# Fitting a helical minibinder to arabinose-5-phosphate isomerase

An exposed hydrophobic patch bordered by charges poses a chemical problem. A binder has to cover the oily side chains while leaving the neighboring polar groups in contact with water or a suitable partner. Here the patch belongs to arabinose-5-phosphate isomerase from Candidatus Planktophila dulcis, and the sequence shown may be one domain of that protein. All structures and binding effects described here are in silico predictions, not measurements.

Target sequence: MSNNQTVESRALPLSNVPVIQLDASLKKALDKMTEHRLGIALIVGSDNKLVGVLTDGDLRRLLLGHQSPLPELLITPAINFGTRTPSVILASASVTEAATVMAQKEIWDLPVVDGSGKLIGLVHRHNLN

Starting binder, 63 residues: EEEEEEESEEELIKEFIEALRKLFPPREDFREILSVLAERDPAFARAYRELRRYFEEEEEEEE

Folding the sequences together gives this model.
């Protein structure tokens, strides 16, 4: 078992993860999440840098709480309901480092970025074994 | 000034319900979310009622 594997070698590539633009609607985020069967949408700016994420937990909390009429919510930018401070990991980081971060923060999905903050992919906890 | 806005909202909501079904496969979570939305949102309630009738017709065990 190699402990020198990089996060990039184990990450899901962007073609296999829900990626949406900053101005994309909540409905668009949902469509992408269901298309890829993942409970997270990765939100990028026009420069492809990661800006935030929206999770199925964020969605559940939104829908079960008090909110505006549903049609208005569905056309509202998804970033308004997600977080702009997601935990991330560098593509060059070790798999061991990613596993540690995910365990410490108790998260299953960790966005992968390069040194400039551009989104590279997504690590799911199950893919680190 | 058109009626197409209402039809667009209904179609949007029906697609949203299907997306929720796929995203929240446990029936308890799915039903809870639908129930809350139906009590609060008239457009959602209308769309949900049509879908519920469809599901009940498929389960015709009580005529």
């Amino acid at each position: 078992m190699s402990n020198n594997q990089t996060v990039e070698s184990r990450a899901l590539p962007l073609s296999n993860v829900p990626v949406i633009q900053l101005d994309a609607s909540l409905k668009k985020a949902l469509d992408k999440m269901t298309e890829h069967r993942l409970g997270i949408a990765l939100i990028v700016g026009s420069d492809n840098k990661l800006v935030g994420v929206l999770t199925d937990g964020d969605l559940r909390r939104l829908l079960l709480g008090h909110q505006s009429p549903l049609p208005e919510l569905l056309i509202t930018p998804a970033i308004n309901f997600g977080t702009r401070t997601p935990s991330v990991i560098l593509a060059s980081a070790s798999v061991t480092e990613a596993a540690t971060v995910m365990a410490q923060k108790e998260i299953w999905d960790l966005p992968v970025v390069d040194g400039s903050g551009k989104l590279i992919g997504l690590v799911h906890r199950h893919n680190l074994n | 000034e058109e009626e197409e806005e209402e039809e667009s909202e209904e179609e949007l909501i029906k697609e949203f319900i299907e997306a929720l079904r796929k995203l929240f496969p446990p029936r308890e979570d799915f039903r809870e979310i639908l129930s809350v939305l139906a009590e609060r949102d008239p457009a959602f309630a209308r769309a949900y009622r049509e879908l519920r009738r469809y599901f009940e017709e498929e389960e015709e065990e009580e005529e």

At the start, the binder's first helix lies across target Leu30, Leu63, Leu70 and Leu74. The following loop and second helix cover target Arg60 and Leu64, and a third helix reaches target Leu70. Each variant is made from the best design so far and compared with it.

## The second helix and its surroundings

The variant p.Asp41Phe ranks lower. Binder Asp41, in the loop after the second helix, hydrogen-bonds to the backbone of target Leu70, which a phenylalanine side chain cannot do. The variant has no reliable modelled pose, so the cause is uncertain, and Asp41 stays.

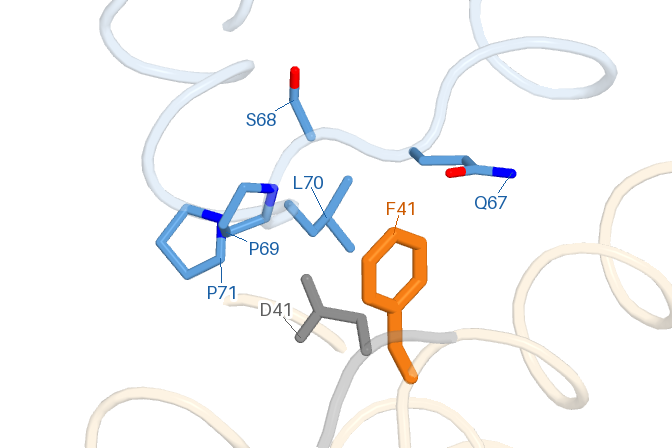
The p.Asp41Phe swap near target Gln67, Leu70 and Pro71, with the old side chain gray, the new one orange and target residues blue. Dashes in these pictures mark polar contacts in a single prediction; the text follows the consensus of the predictions, so the two can differ.

With p.Ser8Ala + p.Leu23Ile, the design is a better predicted binder, and both swaps are kept. Binder position 8 has no steady contact in either form. Near the end of the first helix, Ile23 still touches target Met33 and Thr34 but trades Leu30 for Leu59, so its branched shape may suit this hollow. Binder Arg40 also gains hydrogen bonds to the backbone of target Leu64 and His66. Meanwhile, binder Asp41 loses its hydrogen bond and Asp29 stops packing against target Arg60.

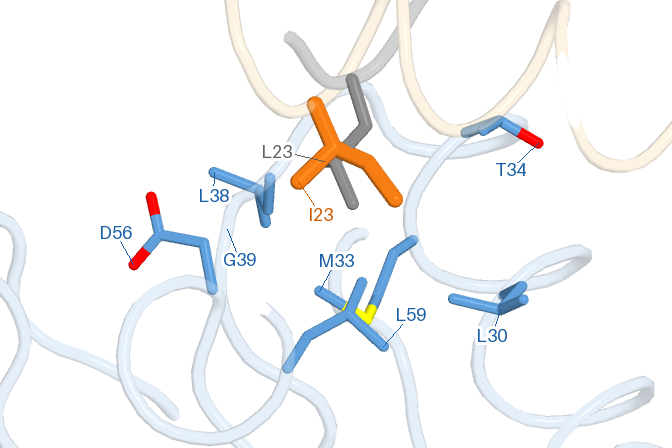
The p.Leu23Ile swap among target Leu30, Met33, Thr34 and Leu59.

The pair p.Val36Ile + p.Asp41Thr ranks far lower and is dropped. Binder Val36 rests on target Leu64, whereas Asp41 now has no steady partner, and the variant gives no dependable pose. Isoleucine may crowd the contact, or aspartate may help shape the binder's own loop.

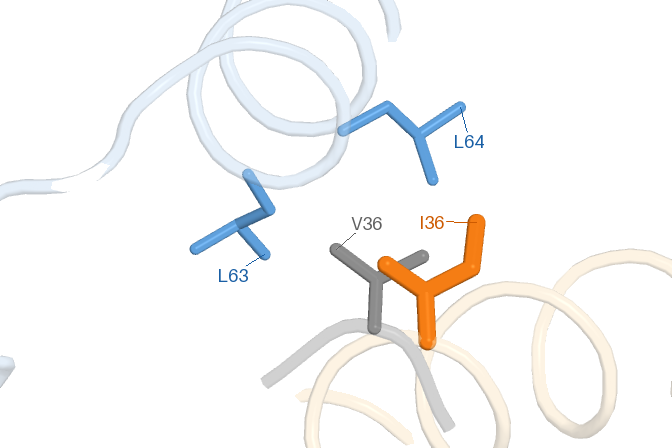
The p.Val36Ile swap beside target Leu63 and Leu64.

Next, p.Leu20Lys + p.Asp29Thr is predicted to diminish binding sharply. Binder Leu20 covers target Leu63, and binder Asp29 forms a salt bridge with target Arg60. No convincing pose remains after the swaps. Placing a charged lysine against leucine is a plausible cost, though its effect cannot be separated from that of removing the aspartate. Neither swap is kept.

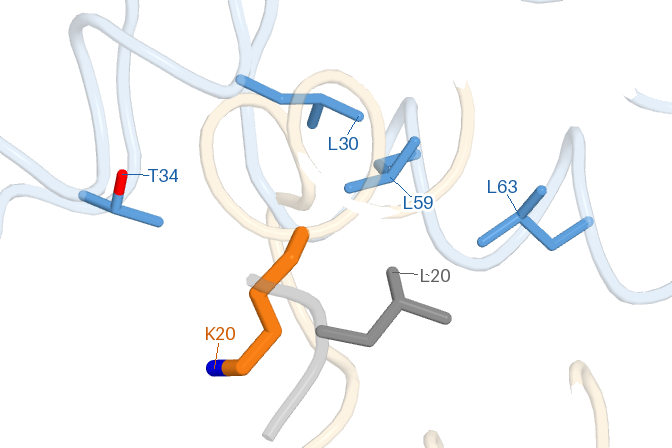
The p.Leu20Lys swap near target Leu30, Leu59 and Leu63, with the variant laid onto the earlier design's pose.

On its own, p.Glu32Tyr ranks about the same. In the binder's second helix, a salt bridge from Glu32 to target Arg60 gives way to tyrosine packing against target Leu64. The two interactions seem to be of similar value, and Glu32 remains.

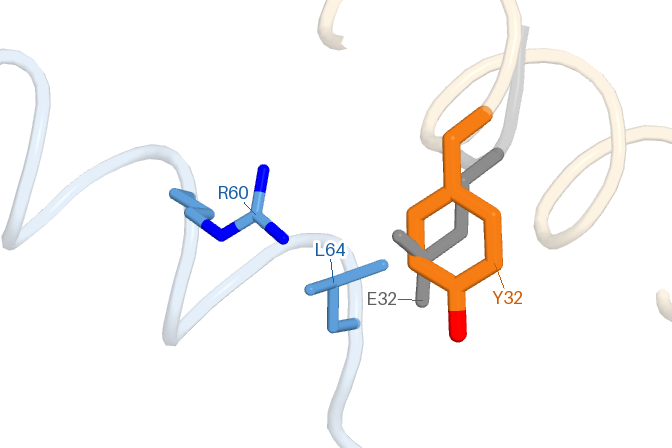
The p.Glu32Tyr swap next to target Arg60 and Leu64.

The single swap p.Asp29Ile is predicted to boost binding and is carried forward. Binder position 29 gives up its salt bridge and instead packs against target Arg60, while binder Arg40 adds a hydrogen bond to the backbone of target Gly65. Arginine has a hydrocarbon stalk beneath its charged tip, and covering it may be worth more here than an ion pair that competes with water.

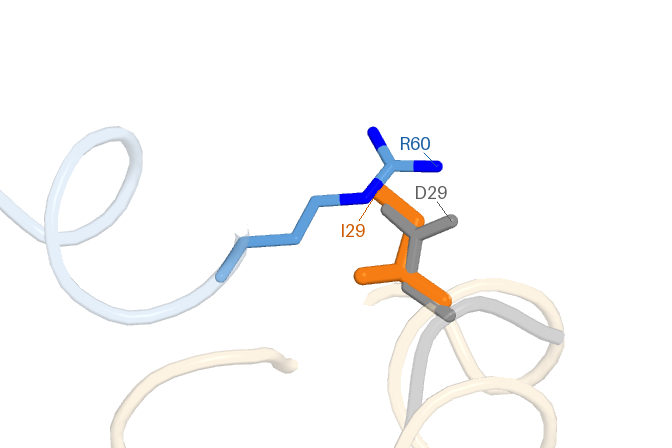
The p.Asp29Ile swap against target Arg60.

## The first helix, its loop and the central leucines

The variant p.Lys22Thr + p.Pro26Asp is superior by the score and becomes the best design so far. Binder Thr22 keeps lysine's contact with target Thr34 and adds Arg37, while loop position 26 has no steady contact before or after. Removing a positive charge near an arginine could help, though either swap may be responsible. The gain comes despite lost packing from binder Glu9 and Leu12 to target Pro71, and from binder Leu37 to target Leu63.

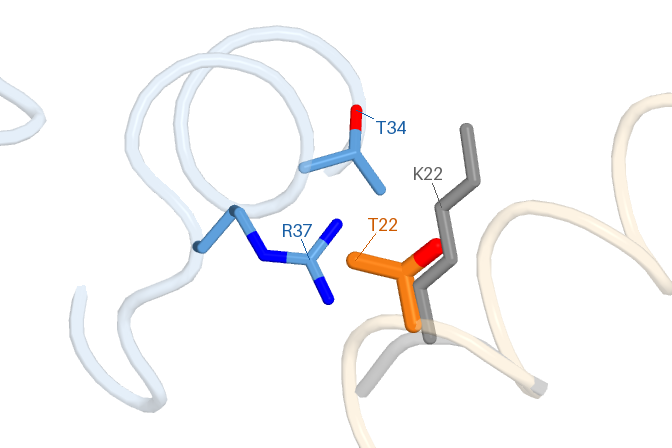
The p.Lys22Thr swap beside target Thr34 and Arg37.

Combining p.Phe16Tyr + p.Ile29Val gives a far poorer predicted binder, which is discarded. Binder Phe16 sits among target Leu30, Leu63, Leu70 and Leu74, where a tyrosine hydroxyl might struggle to find a partner. Valine would also offer less surface to target Arg60. With no trustworthy pose, both explanations remain inferences.

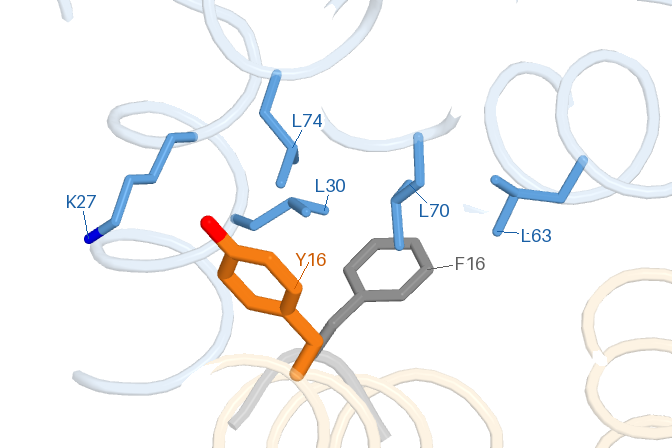
The p.Phe16Tyr swap among target Leu30, Leu63, Leu70 and Leu74.

The triple swap p.Phe24Leu + p.Glu32Gly + p.Val36Gln ranks much lower and is set aside. The binder's loop residue Phe24 spans target Asp56, Leu59 and Arg60, but leucine reaches only Arg60. Binder Gly32 loses glutamate's contacts with target Arg60 and Leu64, and glycine tends to weaken helices. Binder Gln36 still touches target Leu64, but binder Arg40 loses its hydrogen bond there. New packing by binder Leu12 and Phe44 apparently cannot compensate.

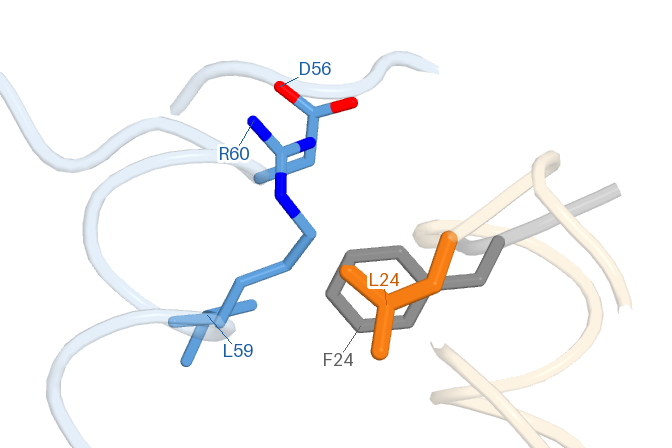
The p.Phe24Leu swap facing target Asp56, Leu59 and Arg60.

With p.Ala19Asp + p.Phe24His, the design is far inferior by the score, and neither swap is retained. Binder Ala19 only grazes target Thr34, and an aspartate here could be repelled by nearby target Asp31. Histidine would replace the broad nonpolar ring of binder Phe24 with a smaller, polar one. The complex cannot be modelled with confidence, leaving either swap a possible cause.

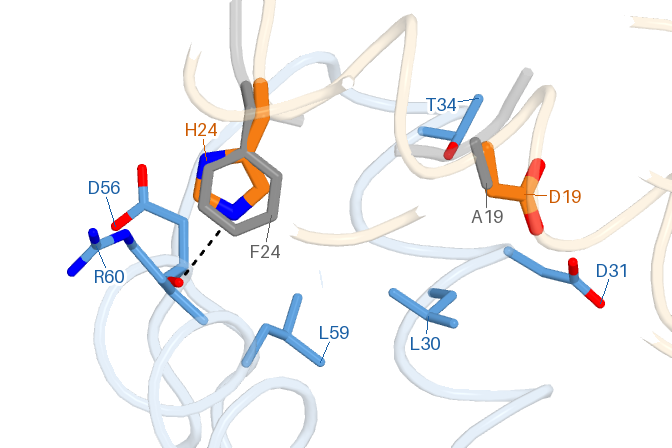
The p.Phe24His and p.Ala19Asp swaps near target Asp31, Thr34, Asp56, Leu59 and Arg60.

The pair p.Ile13Phe + p.Ala19Asn ranks higher and is carried forward. Where binder Ile13 only brushes target Leu70, phenylalanine lies against both Leu70 and Pro71. Binder Asn19 packs against target Leu30 and hydrogen-bonds to Asp31 and Thr34. Unlike aspartate, its neutral amide can donate a hydrogen bond to a carboxylate, which may explain the fit. Binder Leu12 and Phe44 gain packing too, and Glu15 forms a salt bridge with target Lys27. Neither swap can claim the gain alone.

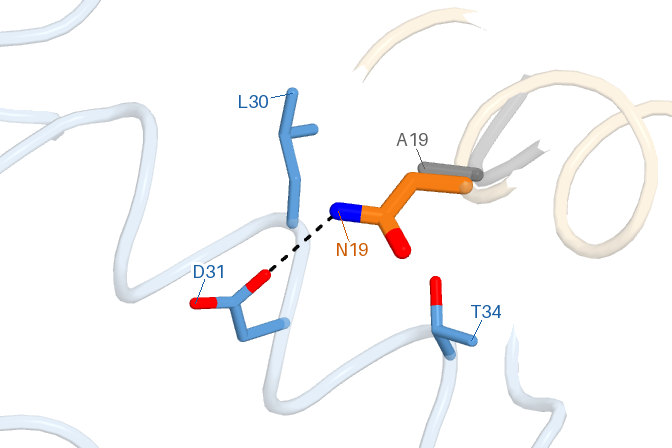
The p.Ala19Asn swap beside target Leu30, Asp31 and Thr34.

The variant p.Phe16Trp + p.Ile29Glu is predicted to diminish binding greatly and is dropped. Binder Trp16 touches the same target leucines as phenylalanine, and binder Glu29 packs against target Arg60 while adding a salt bridge. Binder Leu37 and Asp41 gain contacts, but Leu12, Thr22 and Ile33 lose theirs with target Pro71, Arg37 and Arg60, respectively. The larger ring may be shifting the binder.

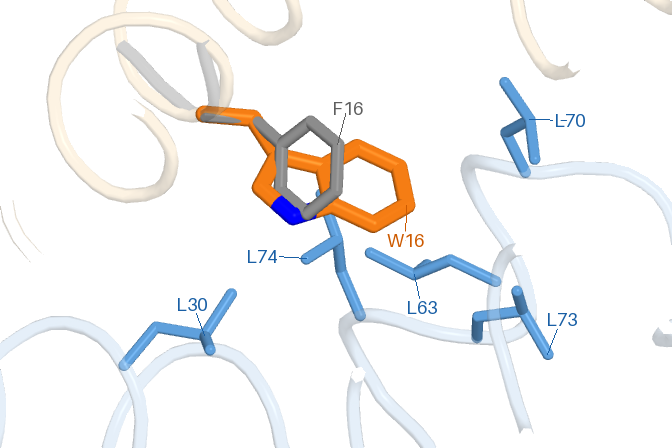
The p.Phe16Trp swap among target Leu30, Leu63, Leu70 and Leu74.

In another pairing, p.Phe16Trp + p.Arg40Lys ranks far lower and is also dropped. Binder Lys40 keeps arginine's hydrogen bond to the backbone of target Leu64 but loses His66 and Gln67. Binder Trp16 again keeps its leucine neighbors, and again binder Leu12 and Thr22 lose target Pro71 and Arg37. The repeated pattern suggests that tryptophan is too bulky, although it is never tested alone.

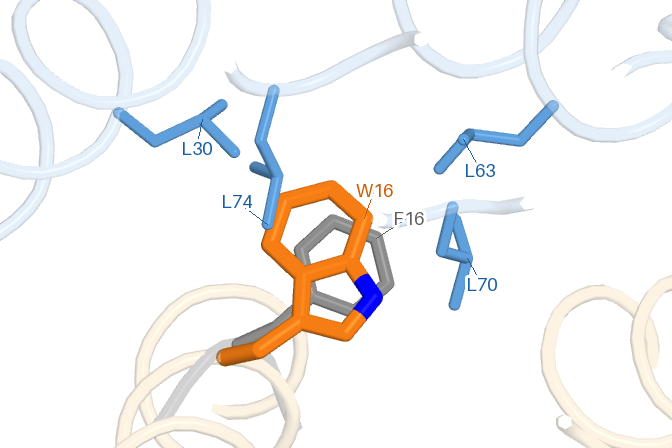
The p.Phe16Trp swap, from the variant that includes p.Arg40Lys, beside target Leu30, Leu63, Leu70 and Leu74.

## The rim of the patch and its neighbors

Together, p.Glu1Ser + p.Glu9Leu + p.Ala43Ile make a better predicted binder, and all are kept. Early in the binder's first helix, Glu9 hardly reaches target Pro71, whereas leucine packs against it. A nonpolar side chain is a natural match for the proline ring. Binder positions 1 and 43 have no steady target contact in either form, though they could contribute indirectly.

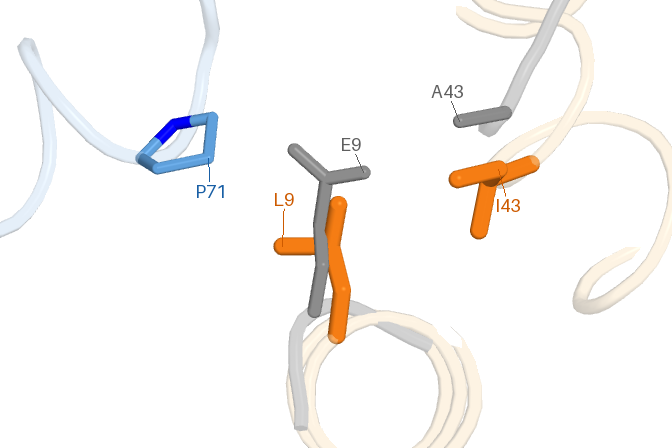
The p.Glu9Leu and p.Ala43Ile swaps, shown with target Pro71.

The combination p.Glu15Asp + p.Glu18His + p.Ser35Glu is about level by the score, so the best design so far stands. Binder Glu15, by now only weakly touching target Lys27, becomes an aspartate that forms a salt bridge with it but lies close to the like charge of target Asp31. Binder Asn19 loses its packing against target Thr34, and binder positions 18 and 35 make no steady contact either way.

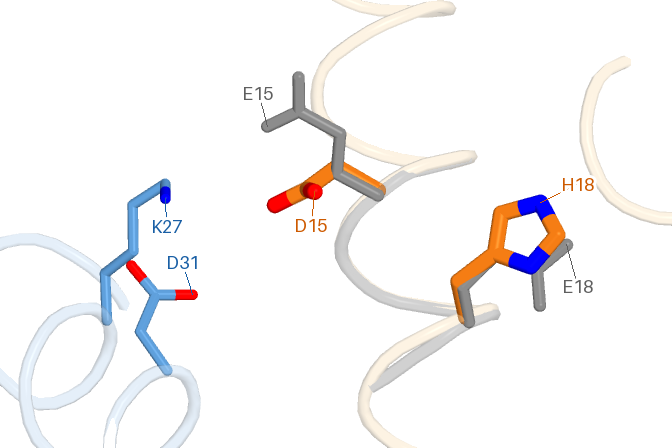
The p.Glu15Asp and p.Glu18His swaps near target Lys27 and Asp31.

With p.Leu37Thr + p.Arg40Tyr, the design ranks much lower, and the swaps are discarded. Binder Thr37 packs against target Leu63, which leucine only skims. However, binder Tyr40 merely rests on target Gln67, giving up arginine's hydrogen bonds to the backbone of target Leu63, Leu64 and His66. Binder Phe13 and Asn19 also lose some packing. Arginine can donate to several backbone carbonyls at once, so its removal is the likelier cost.

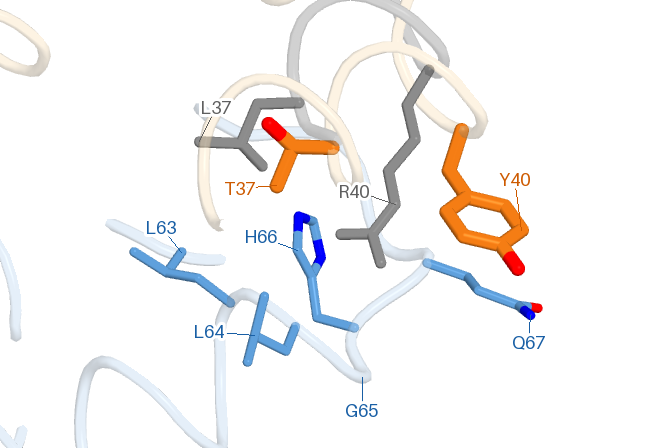
The p.Arg40Tyr and p.Leu37Thr swaps along target Leu63, Leu64, Gly65, His66 and Gln67.

The pair p.Leu12Trp + p.Ile23Met is a far poorer predicted binder and is not kept. Binder Trp12 stays on target Leu74 but trades Lys27 for Leu70. Binder Met23 retains target Met33 and loses Leu30 and Leu59. Binder Phe16 also leaves target Leu63, and binder Ile33 leaves target Arg60. Both new residues are hydrophobic, which suggests that shape is the problem.

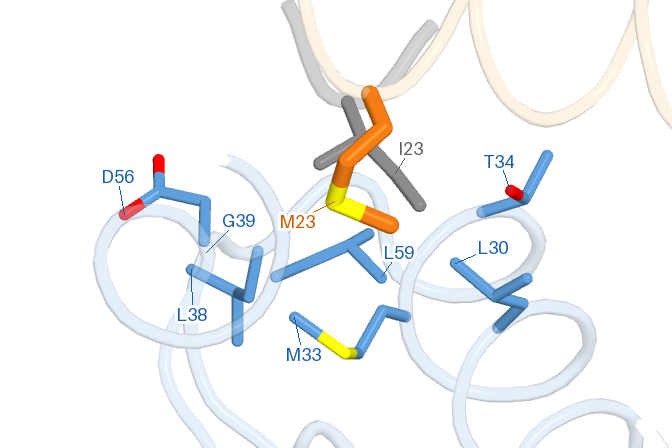
The p.Ile23Met swap among target Leu30, Met33 and Leu59.

Tested alone, p.Glu15Asp leaves predicted binding essentially unchanged. Binder Asp15 again turns a faint contact with target Lys27 into a salt bridge while approaching target Asp31, and binder Asn19 again loses packing against target Thr34. Attraction and repulsion may roughly cancel, and Glu15 stays.

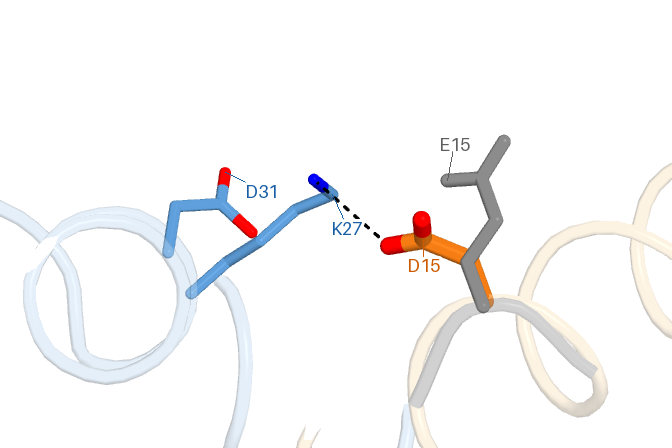
The p.Glu15Asp swap near target Lys27 and Asp31.

## The whole interface

The best design overall carries p.Glu1Ser + p.Ser8Ala + p.Glu9Leu + p.Ile13Phe + p.Ala19Asn + p.Lys22Thr + p.Leu23Ile + p.Pro26Asp + p.Asp29Ile + p.Ala43Ile. It ranks far higher than the starting design, and its interface is predicted with confidence.

Final sequence: SEEEEEEALEELFKEFIENLRTIFPDREIFREILSVLAERDPIFARAYRELRRYFEEEEEEEE

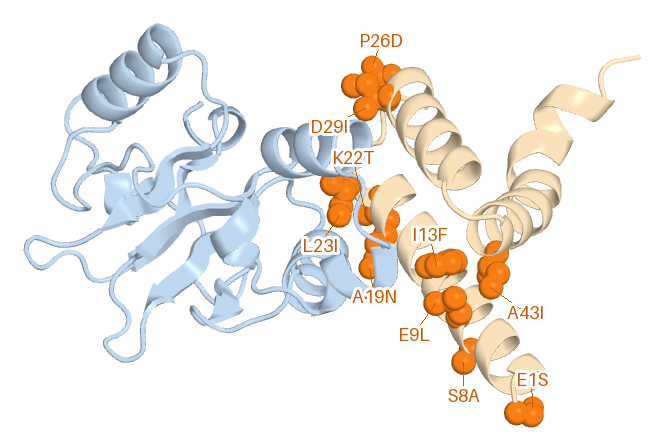
The final complex, with the target pale blue, the binder pale orange and the side chains that differ from the start as orange spheres.

The predictions favor a closely fitted nonpolar center. Binder Phe16 sits among the target's leucines, flanked by Leu12, Leu20 and Ile23, while binder Phe24 spans target Asp56, Leu59 and Arg60. Binder Leu9, Phe13 and Phe44 extend the cover over target Leu70 and Pro71, and binder Ile33 and Val36 cover target Leu64. Against target Arg60, isoleucine is preferred to aspartate at binder position 29.

At the rim, the favored polar side chains have specific partners: binder Asn19 with target Asp31 and Thr34, binder Thr22 beside target Thr34 and Arg37, and binder Arg40 with the backbone of target Leu63, Leu64 and His66. Binder positions 15 and 32 tolerate the conservative or compensating swaps Asp and Tyr, respectively, without a predicted gain.

The predictions argue against phenylalanine at binder position 41. Less directly, because these swaps come in combinations, they disfavor larger rings at binder positions 12 and 16, a charge at 20, aspartate at 19, methionine at 23, smaller side chains at 24 and the loss of Arg40.